Interviewer: What surface does this antibody Fv cover on its target, an AMP-binding enzyme C-terminal domain-containing protein?

Designer: An exposed strand edge, the helices and loops around it, and the C-terminal tail. Every structure and effect here comes from comparing computer predictions, not from measurements.

Interviewer: Here are the sequences, numbered sequentially along each chain.

Target: MTSRKKDLLIINGRNHDPQTVEWAAAEVPGLRKGNVVAFTRPGRTTEEVVIVAELRGGHAATVARQVRGHIQTKLSLPVAEVLLLVPGELPKTSSGKVRRSRTRQHYLEGTLHGGVLQAK

Starting design: VH: EVQLVESGGGLVQPGGSLRLSCAASGFTLSDYSMHWVRQAPGKGLEWVASINPLLGETSYADSVKGRFTISADTSKNTAYLQMNSLRAEDTAVYYCARDLRYAGGIIVTTTSLGFEYWGQGTLVTVSS VL: DIQMTQSPSSLSASVGDRVTITCRASQSVYNWLAWYQQKPGKAPKLLIYSASSLQSGVPSRFSGSRSGTDFTLTISSLQPEDFATYYCQQNLYYPLTFGQGTKVEIK

Backbone model:
């Protein structure tokens, strides 16, 4: 099946290349290129950006805040959610390339995880 | 054992203020999103406010925005709901609730999964 | 805001009956839906999260399913302790929204 053109992120009528967003997010200490995906979910008035990344280092809350702030500053792009995963949890091809569409599907279906944490 | 205990409810006149507390035990408050849900007498559940203490993010129902403030004090393991400019329609039992949290693979998320533990509620009555 | 519409608003059933409660979202919330049970004078109790995942400690007679924007809670064989009010809740988008409730009464 032939893909349509770019998998553009269309936010408030503006086009954004998801790879540009992913590369910008990977500039934040604690993330790396190839371990970040960006996609959209439906929002109240516009589509909303979601960033999913494997956390390689640093404090989780600090990295999440820095990703949101960095993308806002560099790309003027609000980020509705930053989801940080344990290394190796992003869906990948056999060659190790992250699978943006699969990750989005798993996110929306609530299946990016091995379950929920149960309190004892 | 996980427990949530609400306090601070009572009778207040319209325009008045109350501060509700939600004392948590058996878990570290900052590890979970916390919510306030209210239920007017004989009515259904209405979400009021949420706080994600990892990200410092709060959200409010339109009906309370600008009047209510959710907060958390991690040193006291307690969440709060400051309610100002109270109206008769704010009369309800107020519950605090703890969200589920992903196990395994997910470290940070803002998405709610479901309210796993609830307190027994505290009654707020706004009447002349 | 996403409206959650439950049906029926109430029903009467006998012990042993199969009970089905429906919840419809005004737009897609995918699998981000929870079900709660509430008995008079008590706080709600989580039954189902992520549309179909059974919460720990909840009897297996409870199940949840999704078809598009329609969600179903099923009690396969109603027990005396299941007479209560049931609420659905979408939890993907803020504001988080509940359905109006379905009261299950003894016949």
């Amino acid at each position: 099946m032939t893909s349509r053109k770019k998998d553009l992120l269309i936010i408030n009528g503006r086009n954004h290349d998801p790879q540009t967003v992913e590369w910008a997010a990977a500039e934040v200490p604690g993330l790396r290129k190839g371990n970040v995906v960006a996609f959209t979910r439906p929002g109240r008035t516009t589509e909303e950006v979601v960033i999913v990344a494997e956390l390689r280092g640093g404090h989780a809350a600090t990295v999440a805040r820095q990703v949101r702030g960095h993308i806002q500053t560099k790309l003027s792009l609000p980020v509705a959610e930053v989801l940080l995963l344990v290394p190796g949890e992003l869906p990948k091809t056999s060659s190790g390339k992250v699978r943006r569409s699969r990750t989005r599907q798993h996110y929306l279906e609530g299946t990016l995880h091995g379950g929920v944490l149960q309190a004892k | 054992e996980v427990q949530l205990v609400e306090s601070g409810g009572g009778l207040v006149q319209p325009g008045g203020s109350l501060r509700l507390s939600c004392a948590a035990s058996g878990f570290t408050l900052s590890d979970y999103s916390m919510h306030w849900v209210r239920q007017a007498p004989g009515k259904g559940l209405e979400w009021v406010a949420s706080i994600n203490p990892l990200l410092g993010e709060t959200s409010y129902a339109d009906s309370v925005k600008g009047r209510f403030t959710i907060s958390a004090d991690t040193s006291k393991n307690t969440a709060y709901l400051q309610m100002n400019s109270l109206r008769a329609e704010d009369t309800a039992v107020y519950y605090c609730a703890r969200d589920l949290r992903y196990a395994g693979g997910i470290i940070v998320t803002t998405t709610s999964l479901g309210f796993e533990y609830w307190g027994q509620g505290t009654l707020v009555t706004v009447s002349s | 805001d996403i409206q959650m519409t439950q049906s029926p608003s109430s029903l009467s059933a006998s012990v042993g009956d199969r009970v089905t409660i429906t919840c419809r979202a005004s737009q897609s919330v995918y699998n981000w839906l929870a079900w709660y049970q509430q008995k008079p004078g008590k706080a709600p109790k989580l039954l189902i999260y992520s549309a179909s995942s059974l919460q720990s400690g909840v009897p297996s007679r409870f199940s949840g399913s999704r078809s598009g924007t329609d969600f179903t809670l099923t009690i396969s064989s109603l027990q005396p302790e299941d007479f209560a009010t049931y609420y659905c809740q979408q939890n993907l988008y803020y504001p988080l929204t509940f359905g109006q409730g379905t009261k299950v009464e003894i016949k």

How do they meet?

Designer: Heavy-chain CDR-H3 pairs its backbone with target L84 and V86 and hydrogen-bonds to target E81. The light chain covers target R41 to R44 and Y107 to E109.

Interviewer: What comes of the first step, heavy-chain A103M and T111A with light-chain L92Q?

Designer: It ranks far worse, with no reliable pose. Alanine lacks the hydroxyl that T111 offers target E81, and methionine may crowd target V116 and L117.

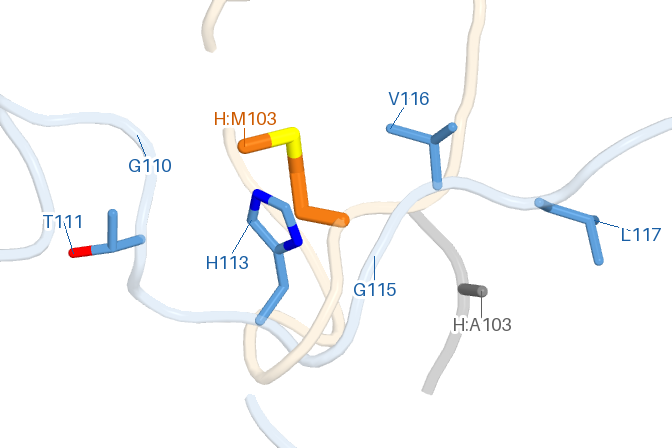
Heavy-chain A103M, laid onto the earlier pose near target V116 and L117, with the old side chain gray, the new orange and the target blue. Throughout, dashed lines are the polar contacts of just the one model drawn; some don't hold up in repeat predictions, and the text doesn't count them.

Interviewer: And heavy-chain T109L with light-chain Y93D?

Designer: Computed binding goes down, and the pose is uncertain. Leucine cannot copy T109's side-chain hydrogen bond to target E81, and aspartate lacks the ring that rests on target R41 and P42.

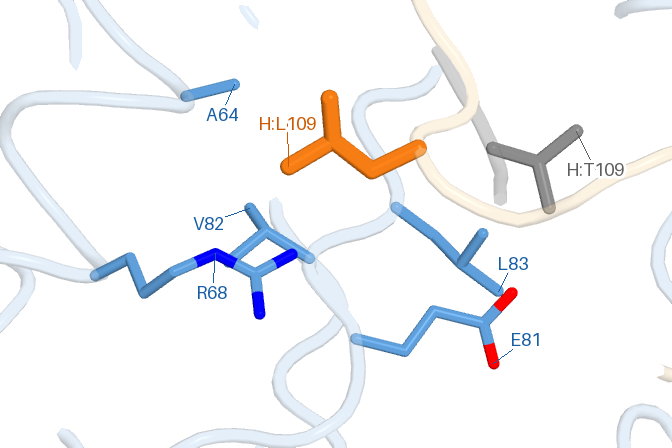
Heavy-chain T109L near target E81 and V82.

Interviewer: What about heavy-chain T110E with light-chain L92F?

Designer: That ranks better and becomes the incumbent. T110 offers target E81 a backbone hydrogen bond, whereas glutamate lies against E81 and forms a salt bridge with target R68. L92 only grazes the target, whereas phenylalanine packs against target R41, P42 and L108, its backbone bonding to R41. Either gain could outweigh the contacts lost with target R44 and L117.

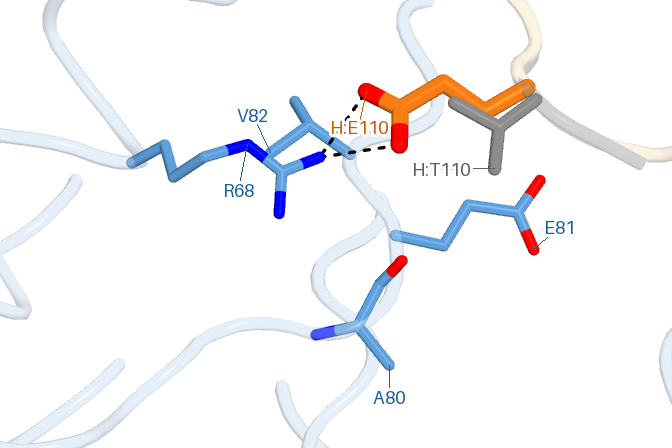
Heavy-chain T110E beside target R68 and E81.

Interviewer: Next, heavy-chain L54K and Y102S?

Designer: Computed binding drops sharply. L54 sits on target A61 and bonds through its backbone to target R65; lysine merely brushes A61, perhaps repelled by that arginine. Position 102 trades contact with target L117 for H113.

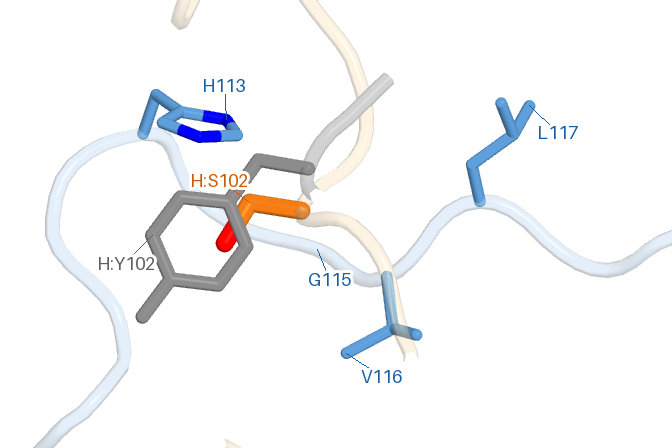
Heavy-chain Y102S near target H113 and L117.

Interviewer: How about heavy-chain L54F and I107G with light-chain F92S?

Designer: They are expected to hurt badly, and no convincing pose emerges. Glycine removes the side chain nestled among target L55, L85 and V86, and serine gives up F92's ring. Lost hydrophobic packing is a plausible cause.

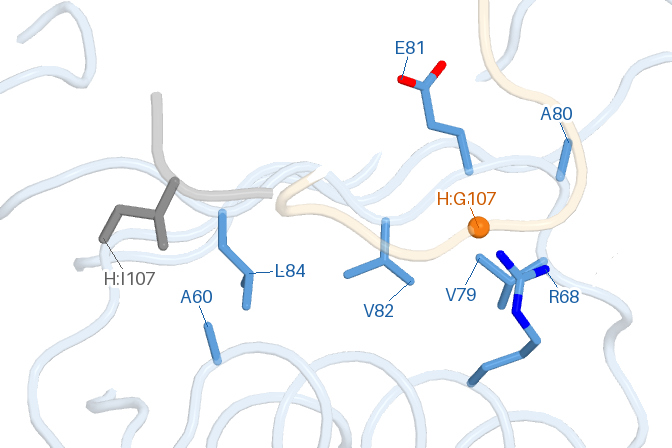
Heavy-chain I107G, laid onto the earlier pose near target V82 and L84.

Interviewer: And heavy-chain R101M with light-chain Y30F and Y93W?

Designer: Far worse in rank, without a dependable pose. R101 only skims target L117, while the tyrosines together cover target P42 to R44 and L108. Tryptophan may fit that loop poorly, but no mutation is isolated.

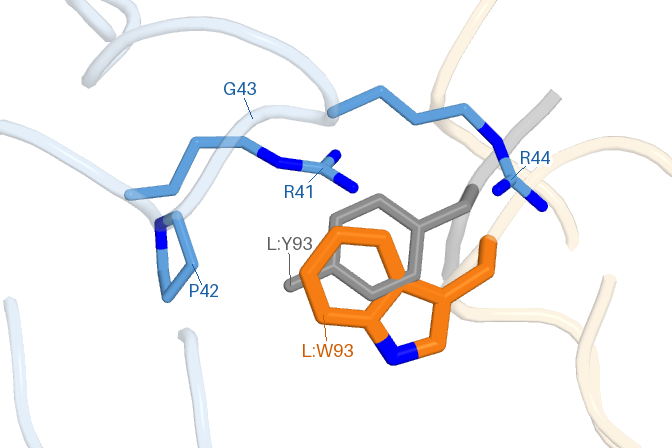
Light-chain Y93W beside target P42, G43 and R44.

Interviewer: What do heavy-chain G56E and light-chain S52T do?

Designer: The ranking is essentially unchanged, so the incumbent stays. Neither position holds a lasting target contact, before or after.

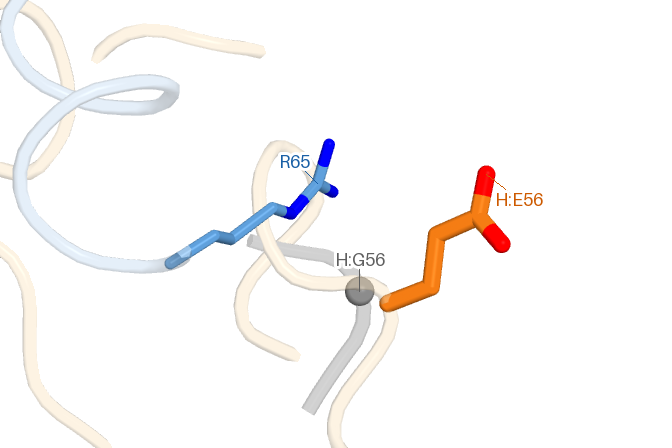
Heavy-chain G56E near target R65.

Interviewer: Then heavy-chain E57W, A103W and I107F?

Designer: Computed binding falls. E57's salt bridge to target R68 disappears, and neither tryptophan finds a stable contact. F107 keeps the backbone bond to target L84 and still meets L85, but swaps target L55 and V86 for L112 and H113.

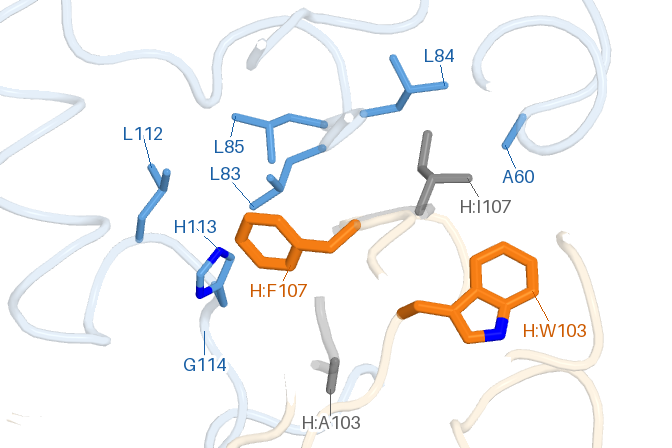
Heavy-chain I107F and A103W near target L84, L85 and H113.

Interviewer: What follows from heavy-chain A103L and T109V with light-chain Y49W?

Designer: The design ranks much worse. Valine resembles threonine but lacks the hydroxyl for target E81. L103 makes no lasting contact, and W49 loses tyrosine's hold on target L117. Heavy-chain V108 also loses its backbone bond to target L84, suggesting that the strand pairing loosens.

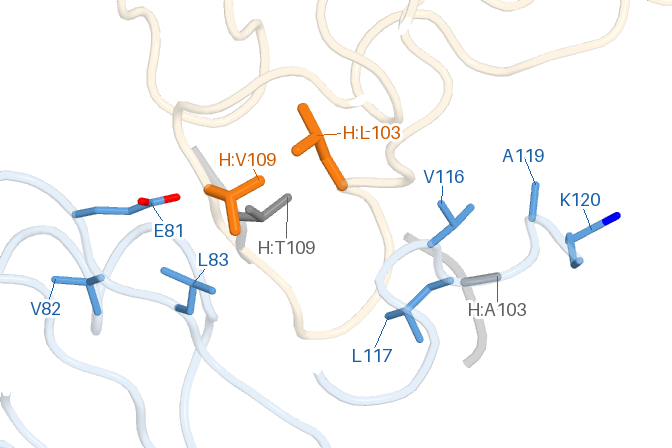
Heavy-chain T109V and A103L near target E81, V116 and L117.

Interviewer: And heavy-chain L55F with Y102R?

Designer: Computed binding holds about level, and neither is kept. The pose shifts, with phenylalanine lying on target A64, R65 and R68 where leucine meets A61. Arginine loses tyrosine's contact with target L117, and heavy-chain I107 leaves target L85 and V86. Gains and losses may cancel.

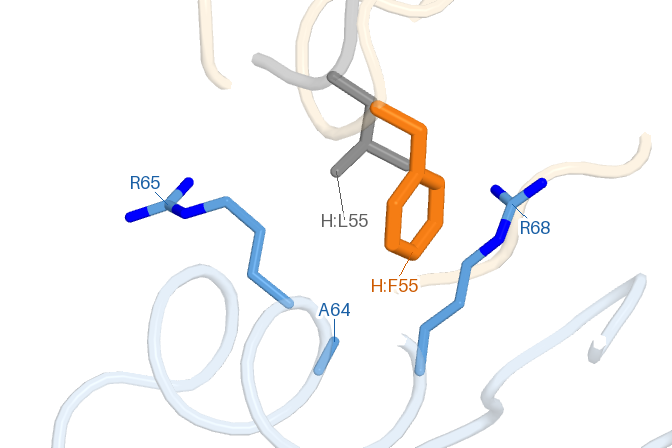
Heavy-chain L55F near target A64, R65 and R68, with the old binder laid onto the new pose.

Interviewer: How does heavy-chain I107G fare with light-chain F92L and Y93R?

Designer: It ranks far below the incumbent, with no trustworthy pose. Hydrophobic contact is again cut back at 107 and 92, and the new arginine could repel target R44.

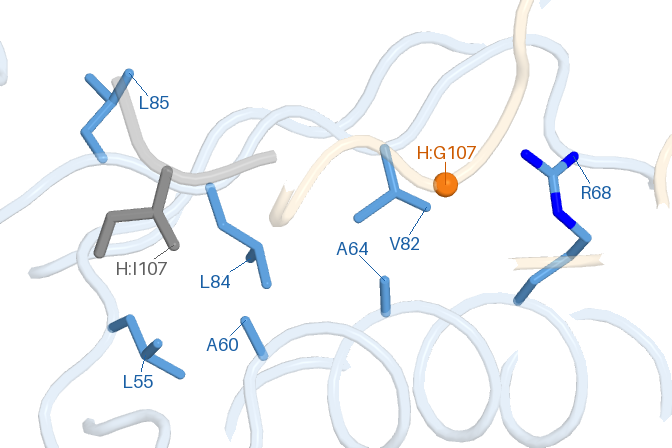
Heavy-chain I107G, laid onto the earlier pose near target L55, L84 and L85.

Interviewer: What about heavy-chain I106L and V108L with light-chain F92L?

Designer: Computed binding plunges, and the pose is unresolved. I106 lies on target L85 and H113, and V108 on target A60 and L84. Their beta-branched side chains may suit a strand better than leucine does, though F92's ring goes too.

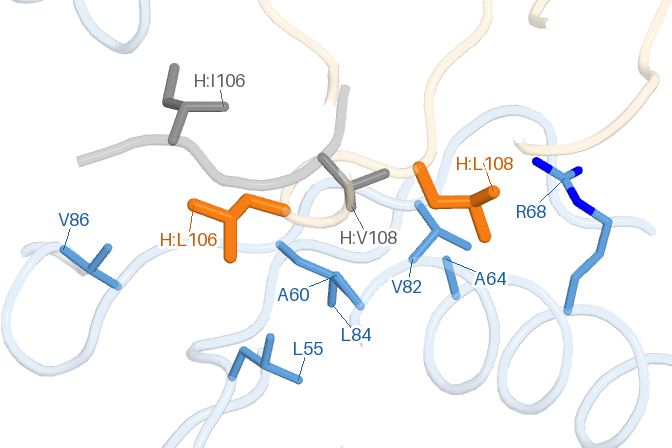
Heavy-chain I106L and V108L, laid onto the earlier pose near target A60 and L84.

Interviewer: And heavy-chain L54F with light-chain Y30H and W32P?

Designer: Expect them to hurt greatly; the prediction settles on no clear pose. Proline cannot reproduce W32's hydrogen bonding to the backbone of target Y107 and L108. Histidine offers target P42 and L108 a smaller ring, and phenylalanine may crowd target A61.

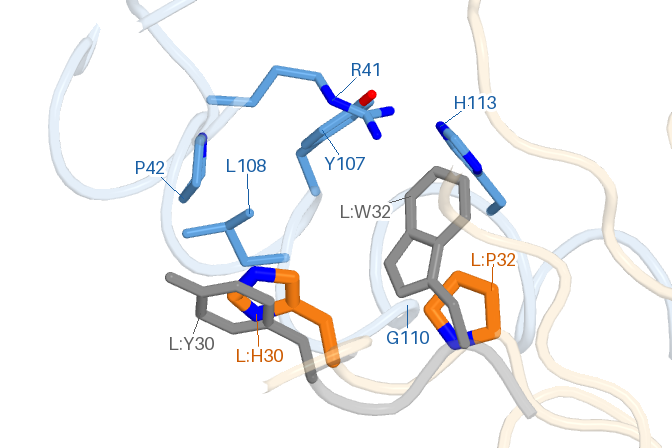
Light-chain Y30H and W32P, laid onto the earlier pose near target P42, Y107 and L108.

Interviewer: What of heavy-chain T111Y with light-chain Y30H?

Designer: The pair ranks far worse, its placement uncertain. T111 bonds to target E81 through backbone and side chain, and tyrosine probably holds its hydroxyl too far out. Y30H could contribute as well.

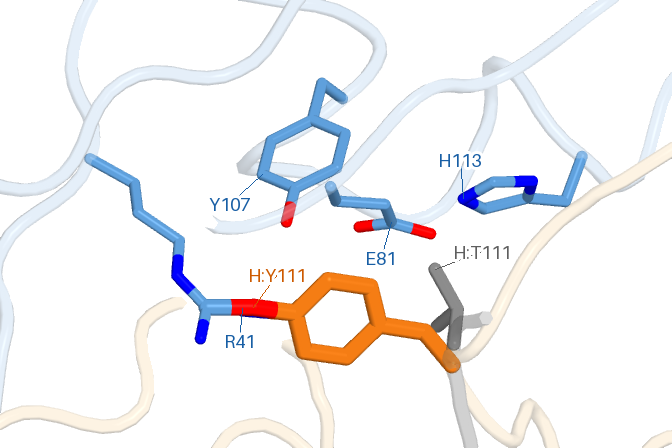
Heavy-chain T111Y near target E81 and H113.

Interviewer: And heavy-chain Y102E with light-chain F92L?

Designer: Computed binding goes steeply down, leaving no credible pose. Both aromatic contacts go, Y102's with target L117 and F92's with target R41, P42 and L108. The starting design docks with leucine at 92, so that reversal alone may not explain it.

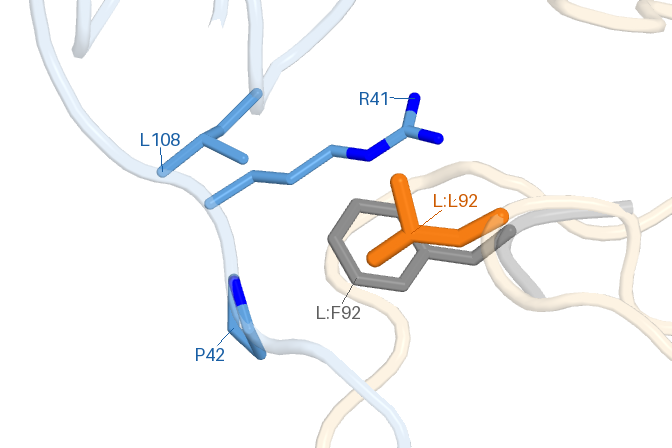
Light-chain F92L beside target R41, P42 and L108.

Interviewer: What happens with heavy-chain G56E, A103S and S112T?

Designer: It ranks far better and becomes the incumbent. Serine, like alanine, only brushes the tail, now along target H113 to L117. Positions 56 and 112 still make no lasting contact. Nearby, heavy-chain T111 gains a hydrogen bond to target H113, and heavy-chain L113 settles against target G110. CDR-H3 may be better seated, but the mutated residues' own contacts don't explain the gain.

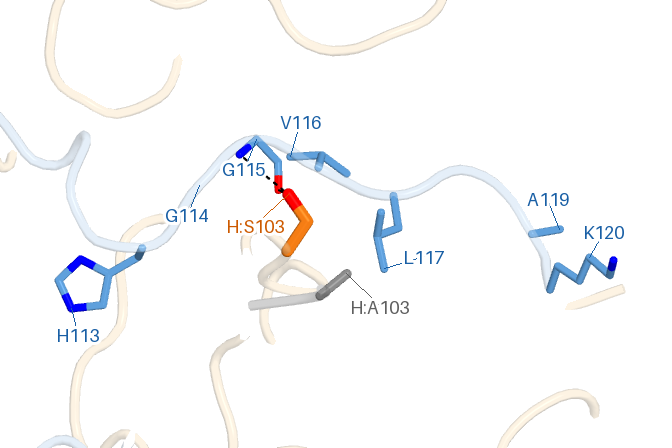
Heavy-chain A103S along target H113 to L117.

Interviewer: Which design ranks best overall?

Designer: That one, carrying heavy-chain G56E, A103S, T110E and S112T with light-chain L92F. Its predicted interface is confident, and its computed binding is far above the start's.

Final design: VH: EVQLVESGGGLVQPGGSLRLSCAASGFTLSDYSMHWVRQAPGKGLEWVASINPLLEETSYADSVKGRFTISADTSKNTAYLQMNSLRAEDTAVYYCARDLRYSGGIIVTETTLGFEYWGQGTLVTVSS VL: DIQMTQSPSSLSASVGDRVTITCRASQSVYNWLAWYQQKPGKAPKLLIYSASSLQSGVPSRFSGSRSGTDFTLTISSLQPEDFATYYCQQNFYYPLTFGQGTKVEIK

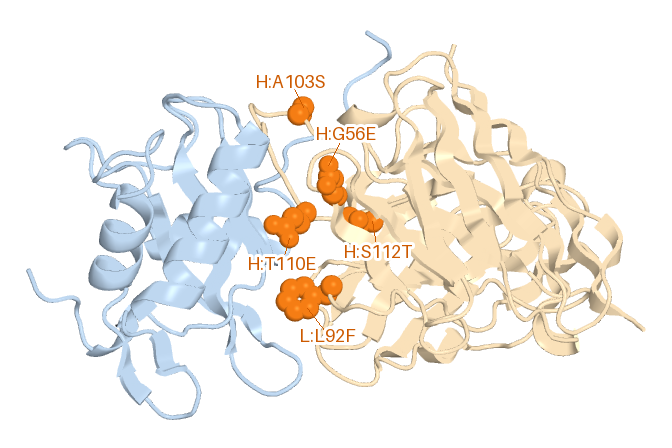
The whole final complex, with the target pale blue, the binder pale orange and the side chains that differ from the start as orange spheres.

Interviewer: So what does this target want from a binder?

Designer: The predictions favor a CDR-H3 that pairs with the strand edge at target L84 and V86, with beta-branched hydrophobic residues at heavy-chain 106 to 108. They favor threonines at heavy-chain 109 and 111 for target E81, glutamate at 110 for target R68, and a small residue at 103 beside the tail. Light-chain Y30, W32, F92 and Y93 supply aromatic cover from target R41 and P42 across to Y107 and L108.

The predictions disfavor bulk at heavy-chain 103, replacing those threonines or heavy-chain L54, stripping heavy-chain I107, and shrinking the light-chain rings. Since every step combines mutations, each single-position preference remains an inference.